# Nanobody variants against a Bacillus PqqD family protein

Target, a PqqD family protein from Bacillus: MNITYVKKDSVVFTEVDGEAVLLDTKAGTYFGLDEMGSFVWRQIENKLNADEIIELVKDNYEIDSSQLDIIKNDIGSFLSKLEEKSLVYQGDQK

Starting nanobody, numbered sequentially along the chain: QVQLVESGGALVQPGGSLRLSCAASGFVSSINTIRWYRQAPGKEREWVAAINFVYNVKTYEDSVKGRFTISRDDARNTVYLQMNSLKPEDTAVYYCAALLKRGMIAPIRPEDYKHWGQGTQVTVSS

All structures and binding outcomes here are computational predictions, and none has been measured.

## CDR2 and the body of CDR3

Round 1 combines Y55K in CDR2 with A106T in CDR3. The predicted outcome is a loss against the incumbent, the best design so far, which here is the starting nanobody. One mutation trades an aromatic ring for a positive charge and the other adds a hydroxyl, but neither design docks reliably enough to show the cause.

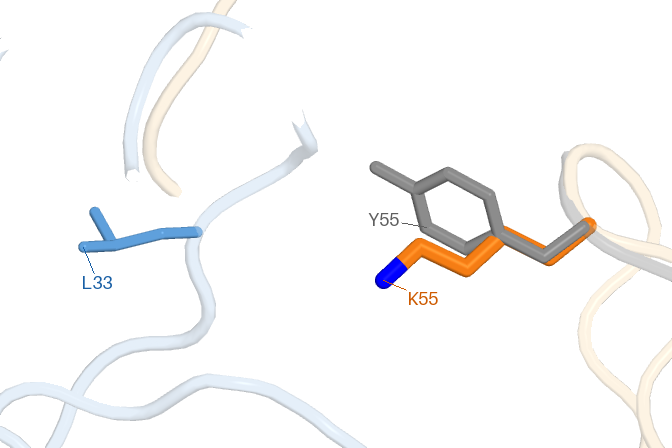
Y55K near target Leu33, with the old binder overlaid on the new pose, the old side chain gray, the new one orange and the target residue blue. Here and below, any dashes link polar atoms that lie close in one sampled model; only those that persist from model to model count as bonds in the text.

Following M104R in CDR3, the modelled complex shows impaired binding. A charge may suit this position less well than hydrophobic methionine, although there is no trustworthy pose to support that inference.

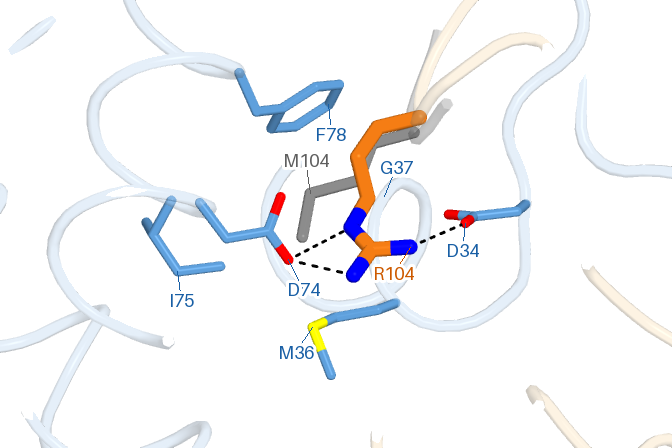
M104R with target Asp34, Met36, Asp74 and Phe78.

Variant P107D, also in CDR3, is predicted to preserve affinity. Exchanging rigid proline for an acid leaves the docking uncertain, and the mutation is not kept.

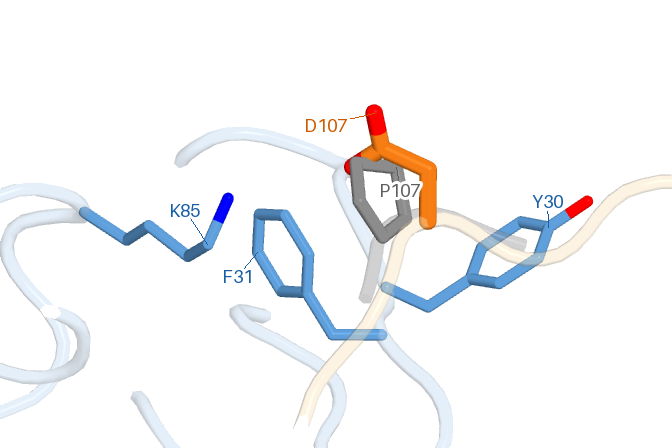
P107D with target Tyr30, Phe31 and Lys85.

Per the model, binding after P107H moves downward. Histidine puts a larger, polar ring at the same position, but no dependable contacts explain its cost.

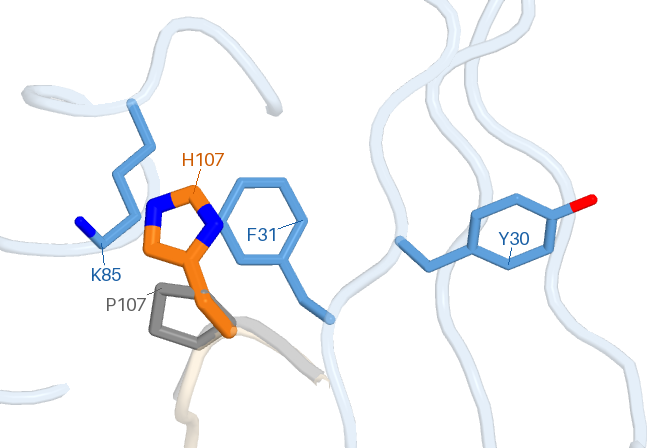
P107H with target Tyr30, Phe31 and Lys85.

The binder with L99H, early in CDR3, matches the incumbent in predicted binding. Unlike the incumbent, it has a defined pose, in which His99 lies against target Glu19 and hydrogen bonds to it. This plausible polar pairing brings no net benefit, so Leu99 stays.

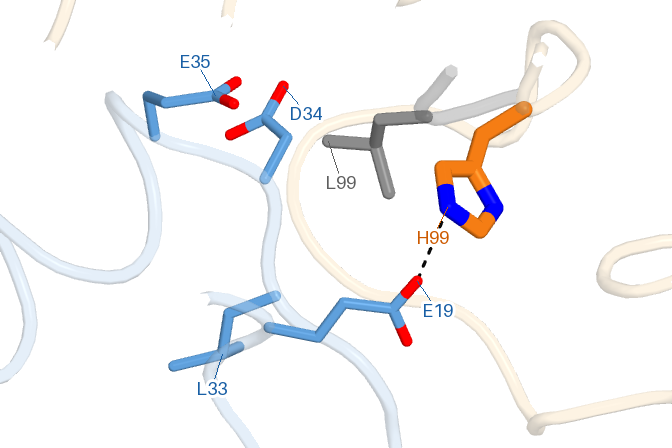
L99H with target Glu19, Leu33, Asp34 and Glu35.

The computed binding call for P107W is a loss. The docking remains unresolved, but with histidine also unfavorable and aspartate tolerated, binder position 107 may have little room for bulky aromatic rings.

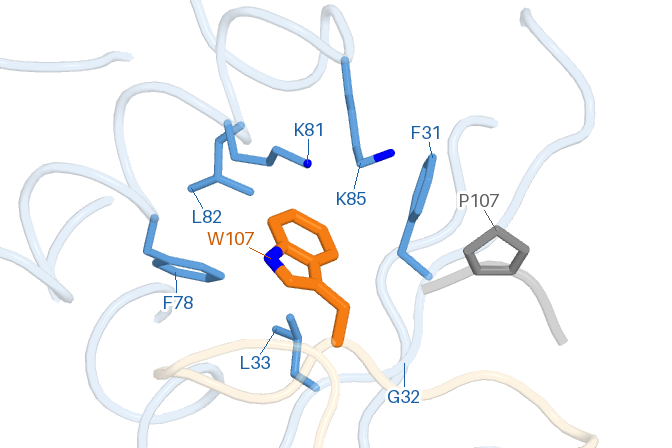
P107W with target Phe31, Leu33, Phe78 and Leu82, the old binder overlaid on the new pose.

Round 7 makes M104I, I105N and A106V in CDR3, and the predicted outcome is a loss. Two branched hydrophobic residues now flank a polar amide. Without a reliable structure, their effects cannot be told apart.

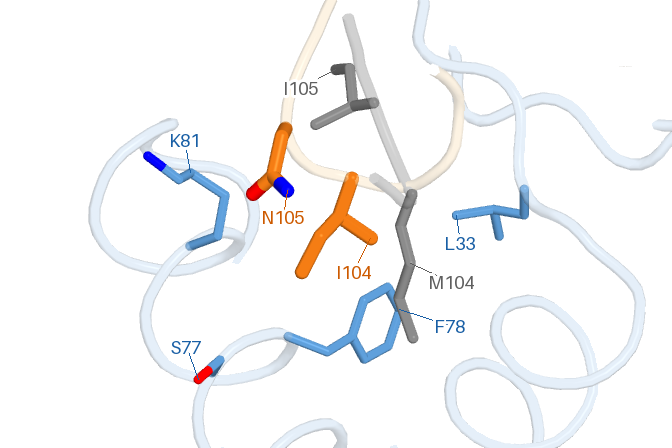
M104I and I105N with target Leu33, Ser77, Phe78 and Lys81, the old binder overlaid on the new pose.

Following I108E, further along CDR3, the modelled complex shows unchanged binding. Replacing a hydrophobic side chain with an acid does not settle the nanobody's placement, and the incumbent stands.

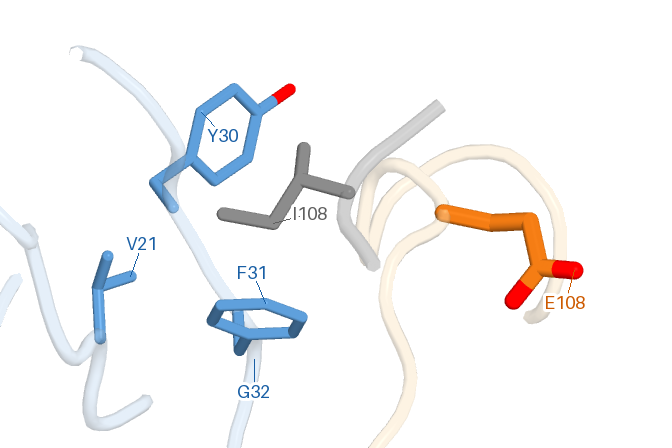
I108E with target Val21, Tyr30, Phe31 and Gly32.

Variant I108W is predicted to be affinity-preserving. It does acquire a defined pose: Trp108 covers target Val16, Val21, Tyr30, Phe31 and Gly32, and its backbone hydrogen bonds to that of Tyr30. A large ring seems compatible with this mostly nonpolar surface, but the contacts do not explain why no gain follows. Ile108 is retained.

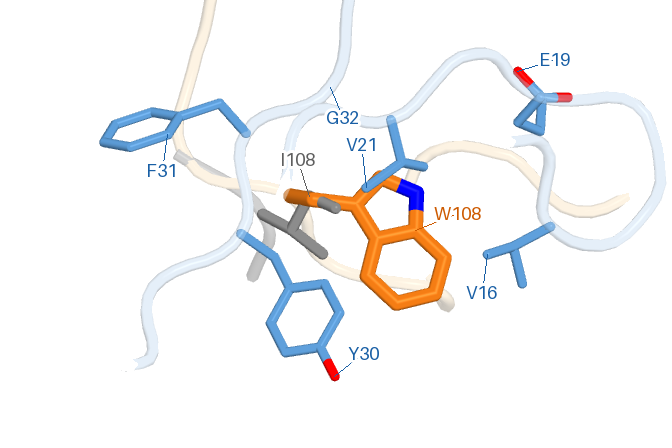
I108W with target Val16, Val21, Tyr30, Phe31 and Gly32.

## CDR3 positions 102 to 106 and the surrounding loops

Per the model, binding after Y55R in CDR2 and M104L in CDR3 declines. The first introduces a positive charge, while the second keeps a hydrophobic side chain. Both variants with a basic residue at position 55 fare worse, but each carries another mutation and lacks a credible pose.

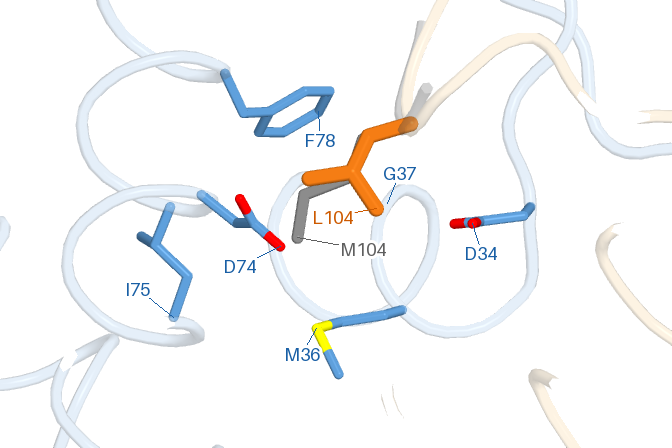
M104L with target Asp34, Met36, Ile75 and Phe78.

The binder with R35N, A106T and K114Y is expected to underperform the incumbent. It gives up positive charges in CDR1 and CDR3, which might matter against an acidic target, though its placement is too uncertain to tell.

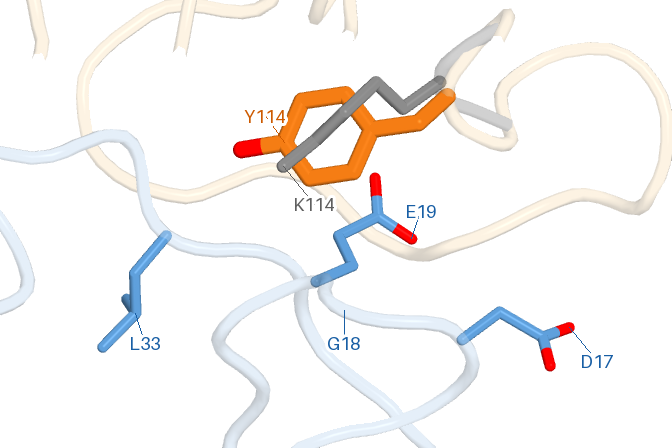
K114Y with target Asp17, Gly18, Glu19 and Leu33.

The computed call for Y55M, L99M and A106T together is a loss. Flexible methionines enter CDR2 and CDR3, with no reliable contacts to interpret. Every combination containing Thr106 fares worse, but none tests it alone.

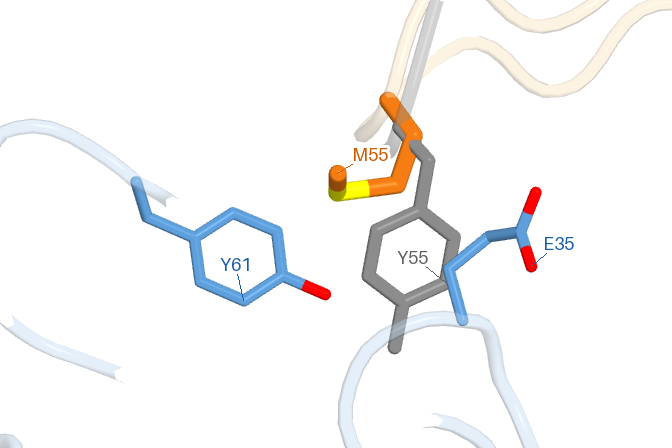
Y55M with target Glu35 and Tyr61, the old binder overlaid on the new pose.

Round 13 makes R102H, M104F and A106I in CDR3, and the predicted outcome is a large gain. The previously uncertain complex now has a defined pose. Binder Phe104 rests against target Asp34 and the helical residues Met36, Gly37, Asp74, Ile75 and Phe78. Binder Ile106 lies along target Gly32, Leu33 and Asp34, and binder His102 also meets Asp34.

Backbone hydrogen bonds join Phe104 to target Asp34 and Ile106 to target Gly32. CDR3 thus appears to pair with the edge of a target strand while anchoring a nonpolar ring between helices. No single mutation can take the credit, and all three pass into the new incumbent.

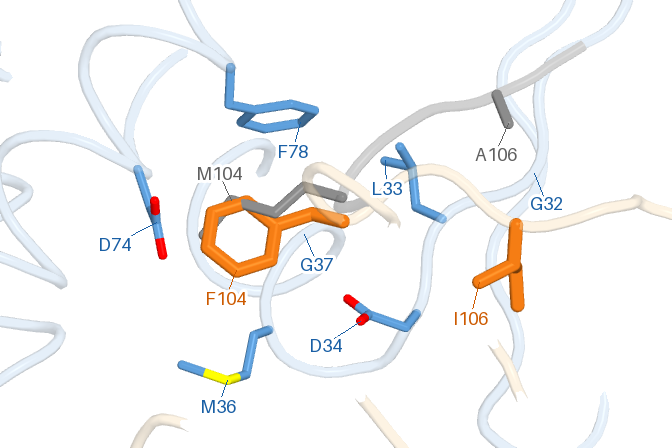
M104F and A106I with target Gly32, Leu33, Asp34, Met36 and Phe78.

Following G103Y, F104Y and I106M, the modelled complex shows severely impaired binding. The defined pose is lost. In the incumbent, Gly103 only grazes target Phe78, while Phe104 and Ile106 supply packing and backbone pairing. Replacing glycine may restrict the loop, and a hydroxyl at position 104 may suit its largely nonpolar site poorly, but flexible Met106 could also contribute.

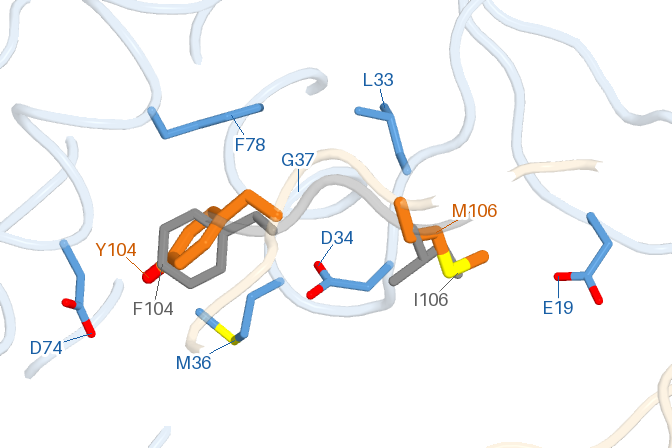
F104Y and I106M with target Leu33, Asp34, Met36 and Phe78.

## The surface around target Asp34 and Glu35

Variant N52K, in CDR2, is predicted to be strongly affinity-enhancing. Asn52 has no persistent partner, whereas Lys52 forms a salt bridge with target Asp34 and leans on target Met36. Lysine's length and charge probably let it reach an acid that asparagine does not engage.

Elsewhere, binder Val54 gains contact with target Ile70, binder His102 hydrogen bonds to target Asp74, and binder Ile108 meets target Gly32, while binder Ile105 loses contact with target Lys81. The gain belongs to this single mutation, though it may act partly through those adjustments. Lys52 is carried forward.

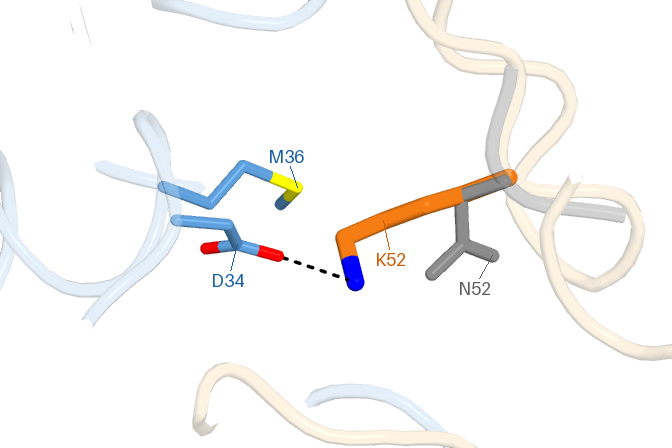
N52K with target Asp34 and Met36.

Per the model, binding after T59D, G103Y and F104Y moves sharply downward. In CDR2, Asp59 sits against target Glu35 as threonine does, which now brings like charges together. Binder Tyr103 only brushes target Asp34, adding bulk with little contact. Binder Tyr104 keeps the backbone bond and most of phenylalanine's packing, apart from target Ile71, and binder Ile105 even gains target Lys81 and Lys85. With so much contact preserved, the cost may lie in charge repulsion, loop strain or a buried hydroxyl.

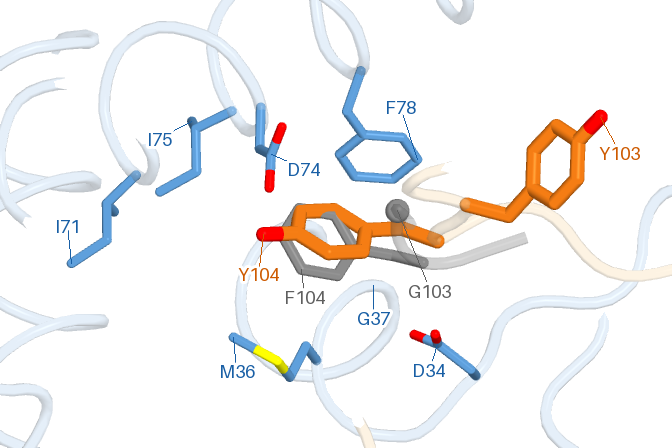
F104Y and G103Y with target Asp34, Met36, Ile71, Asp74 and Phe78.

## The helical face from target Asp74 to Lys85

The binder with R35H, H102Y and I105M is predicted to fall far short of the incumbent. In CDR1, Arg35 forms salt bridges with target Glu19 and Glu35, whereas the shorter, mostly neutral His35 finds no lasting partner. Binder Tyr102 likewise gives up histidine's hydrogen bond and packing with target Asp74. Binder Met105 keeps target Phe31 and Phe78 and adds Lys81 and Leu82, so the lost polar interactions are the likelier cause.

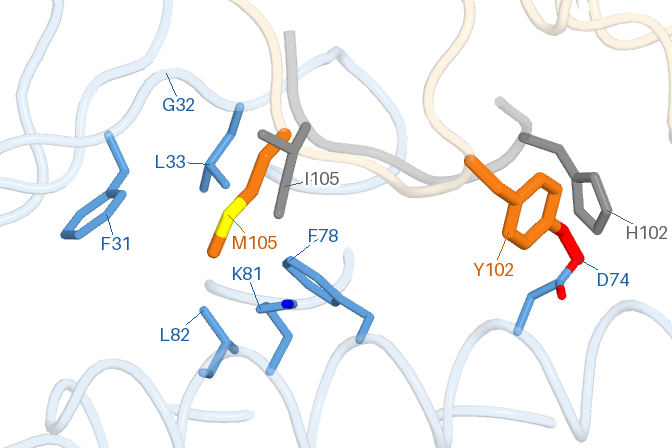
I105M and H102Y with target Phe31, Asp74, Phe78, Lys81 and Leu82.

The computed call for H102R with I105F is a gain. Arg102, the starting residue at this position, replaces histidine's hydrogen bond to target Asp74 with a salt bridge. Where binder Ile105 contacts target Phe31 and Phe78, Phe105 also reaches Leu33, Lys81, Leu82 and Lys85. The ring plausibly fills more of the hydrophobic groove between strand and helix, including the nonpolar stems of the lysines. The two contributions are not separated, and both mutations are kept.

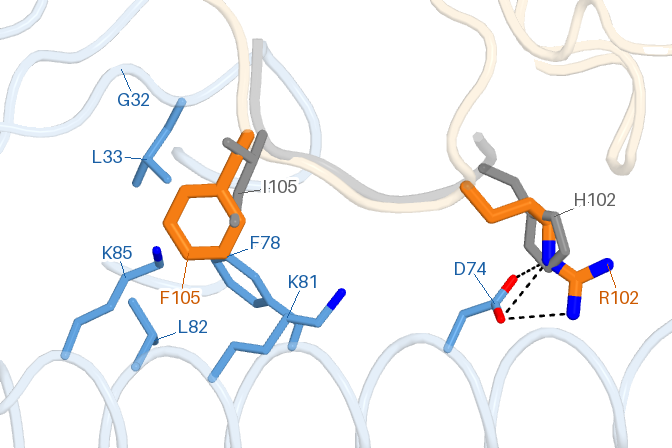
I105F and H102R with target Leu33, Asp74, Phe78, Lys81, Leu82 and Lys85.

## The whole interface

The best design of the series is: QVQLVESGGALVQPGGSLRLSCAASGFVSSINTIRWYRQAPGKEREWVAAIKFVYNVKTYEDSVKGRFTISRDDARNTVYLQMNSLKPEDTAVYYCAALLKRGFFIPIRPEDYKHWGQGTQVTVSS

It differs from the start by N52K, M104F, I105F and A106I. Its predicted binding is far better, and its interface is modelled with confidence.

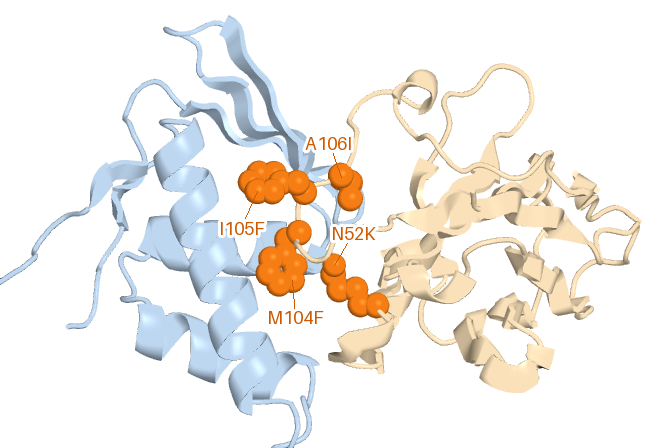
The whole final complex, with the target pale blue, the binder pale orange and the side chains that differ from the start as orange spheres.

The predictions favor a hydrophobic CDR3 segment whose backbone pairs with target Gly32 and Asp34. On the binder, this means phenylalanine at 104 against the helices, phenylalanine at 105 between strand and helix, and isoleucine at 106 and 108 along the strands.

Around that core they favor long, positively charged side chains facing target acids: binder Lys52 to Asp34, Arg102 to Asp74 and Arg35 to Glu19. Of these, only Lys52 is supported by an isolated mutation. Framework Tyr37 and Trp47 also meet target Glu19, while CDR2 Tyr55 hydrogen bonds to target Asp74 and covers nearby nonpolar residues.

The predictions disfavor arginine at binder position 104 and aromatic rings at 107, at least in the starting nanobody. On the weaker evidence of combined mutations, they also argue against replacing binder Arg35 or Tyr55, placing tyrosine at 102, 103 or 104, using threonine at 106, or setting an acid at 59 beside target Glu35.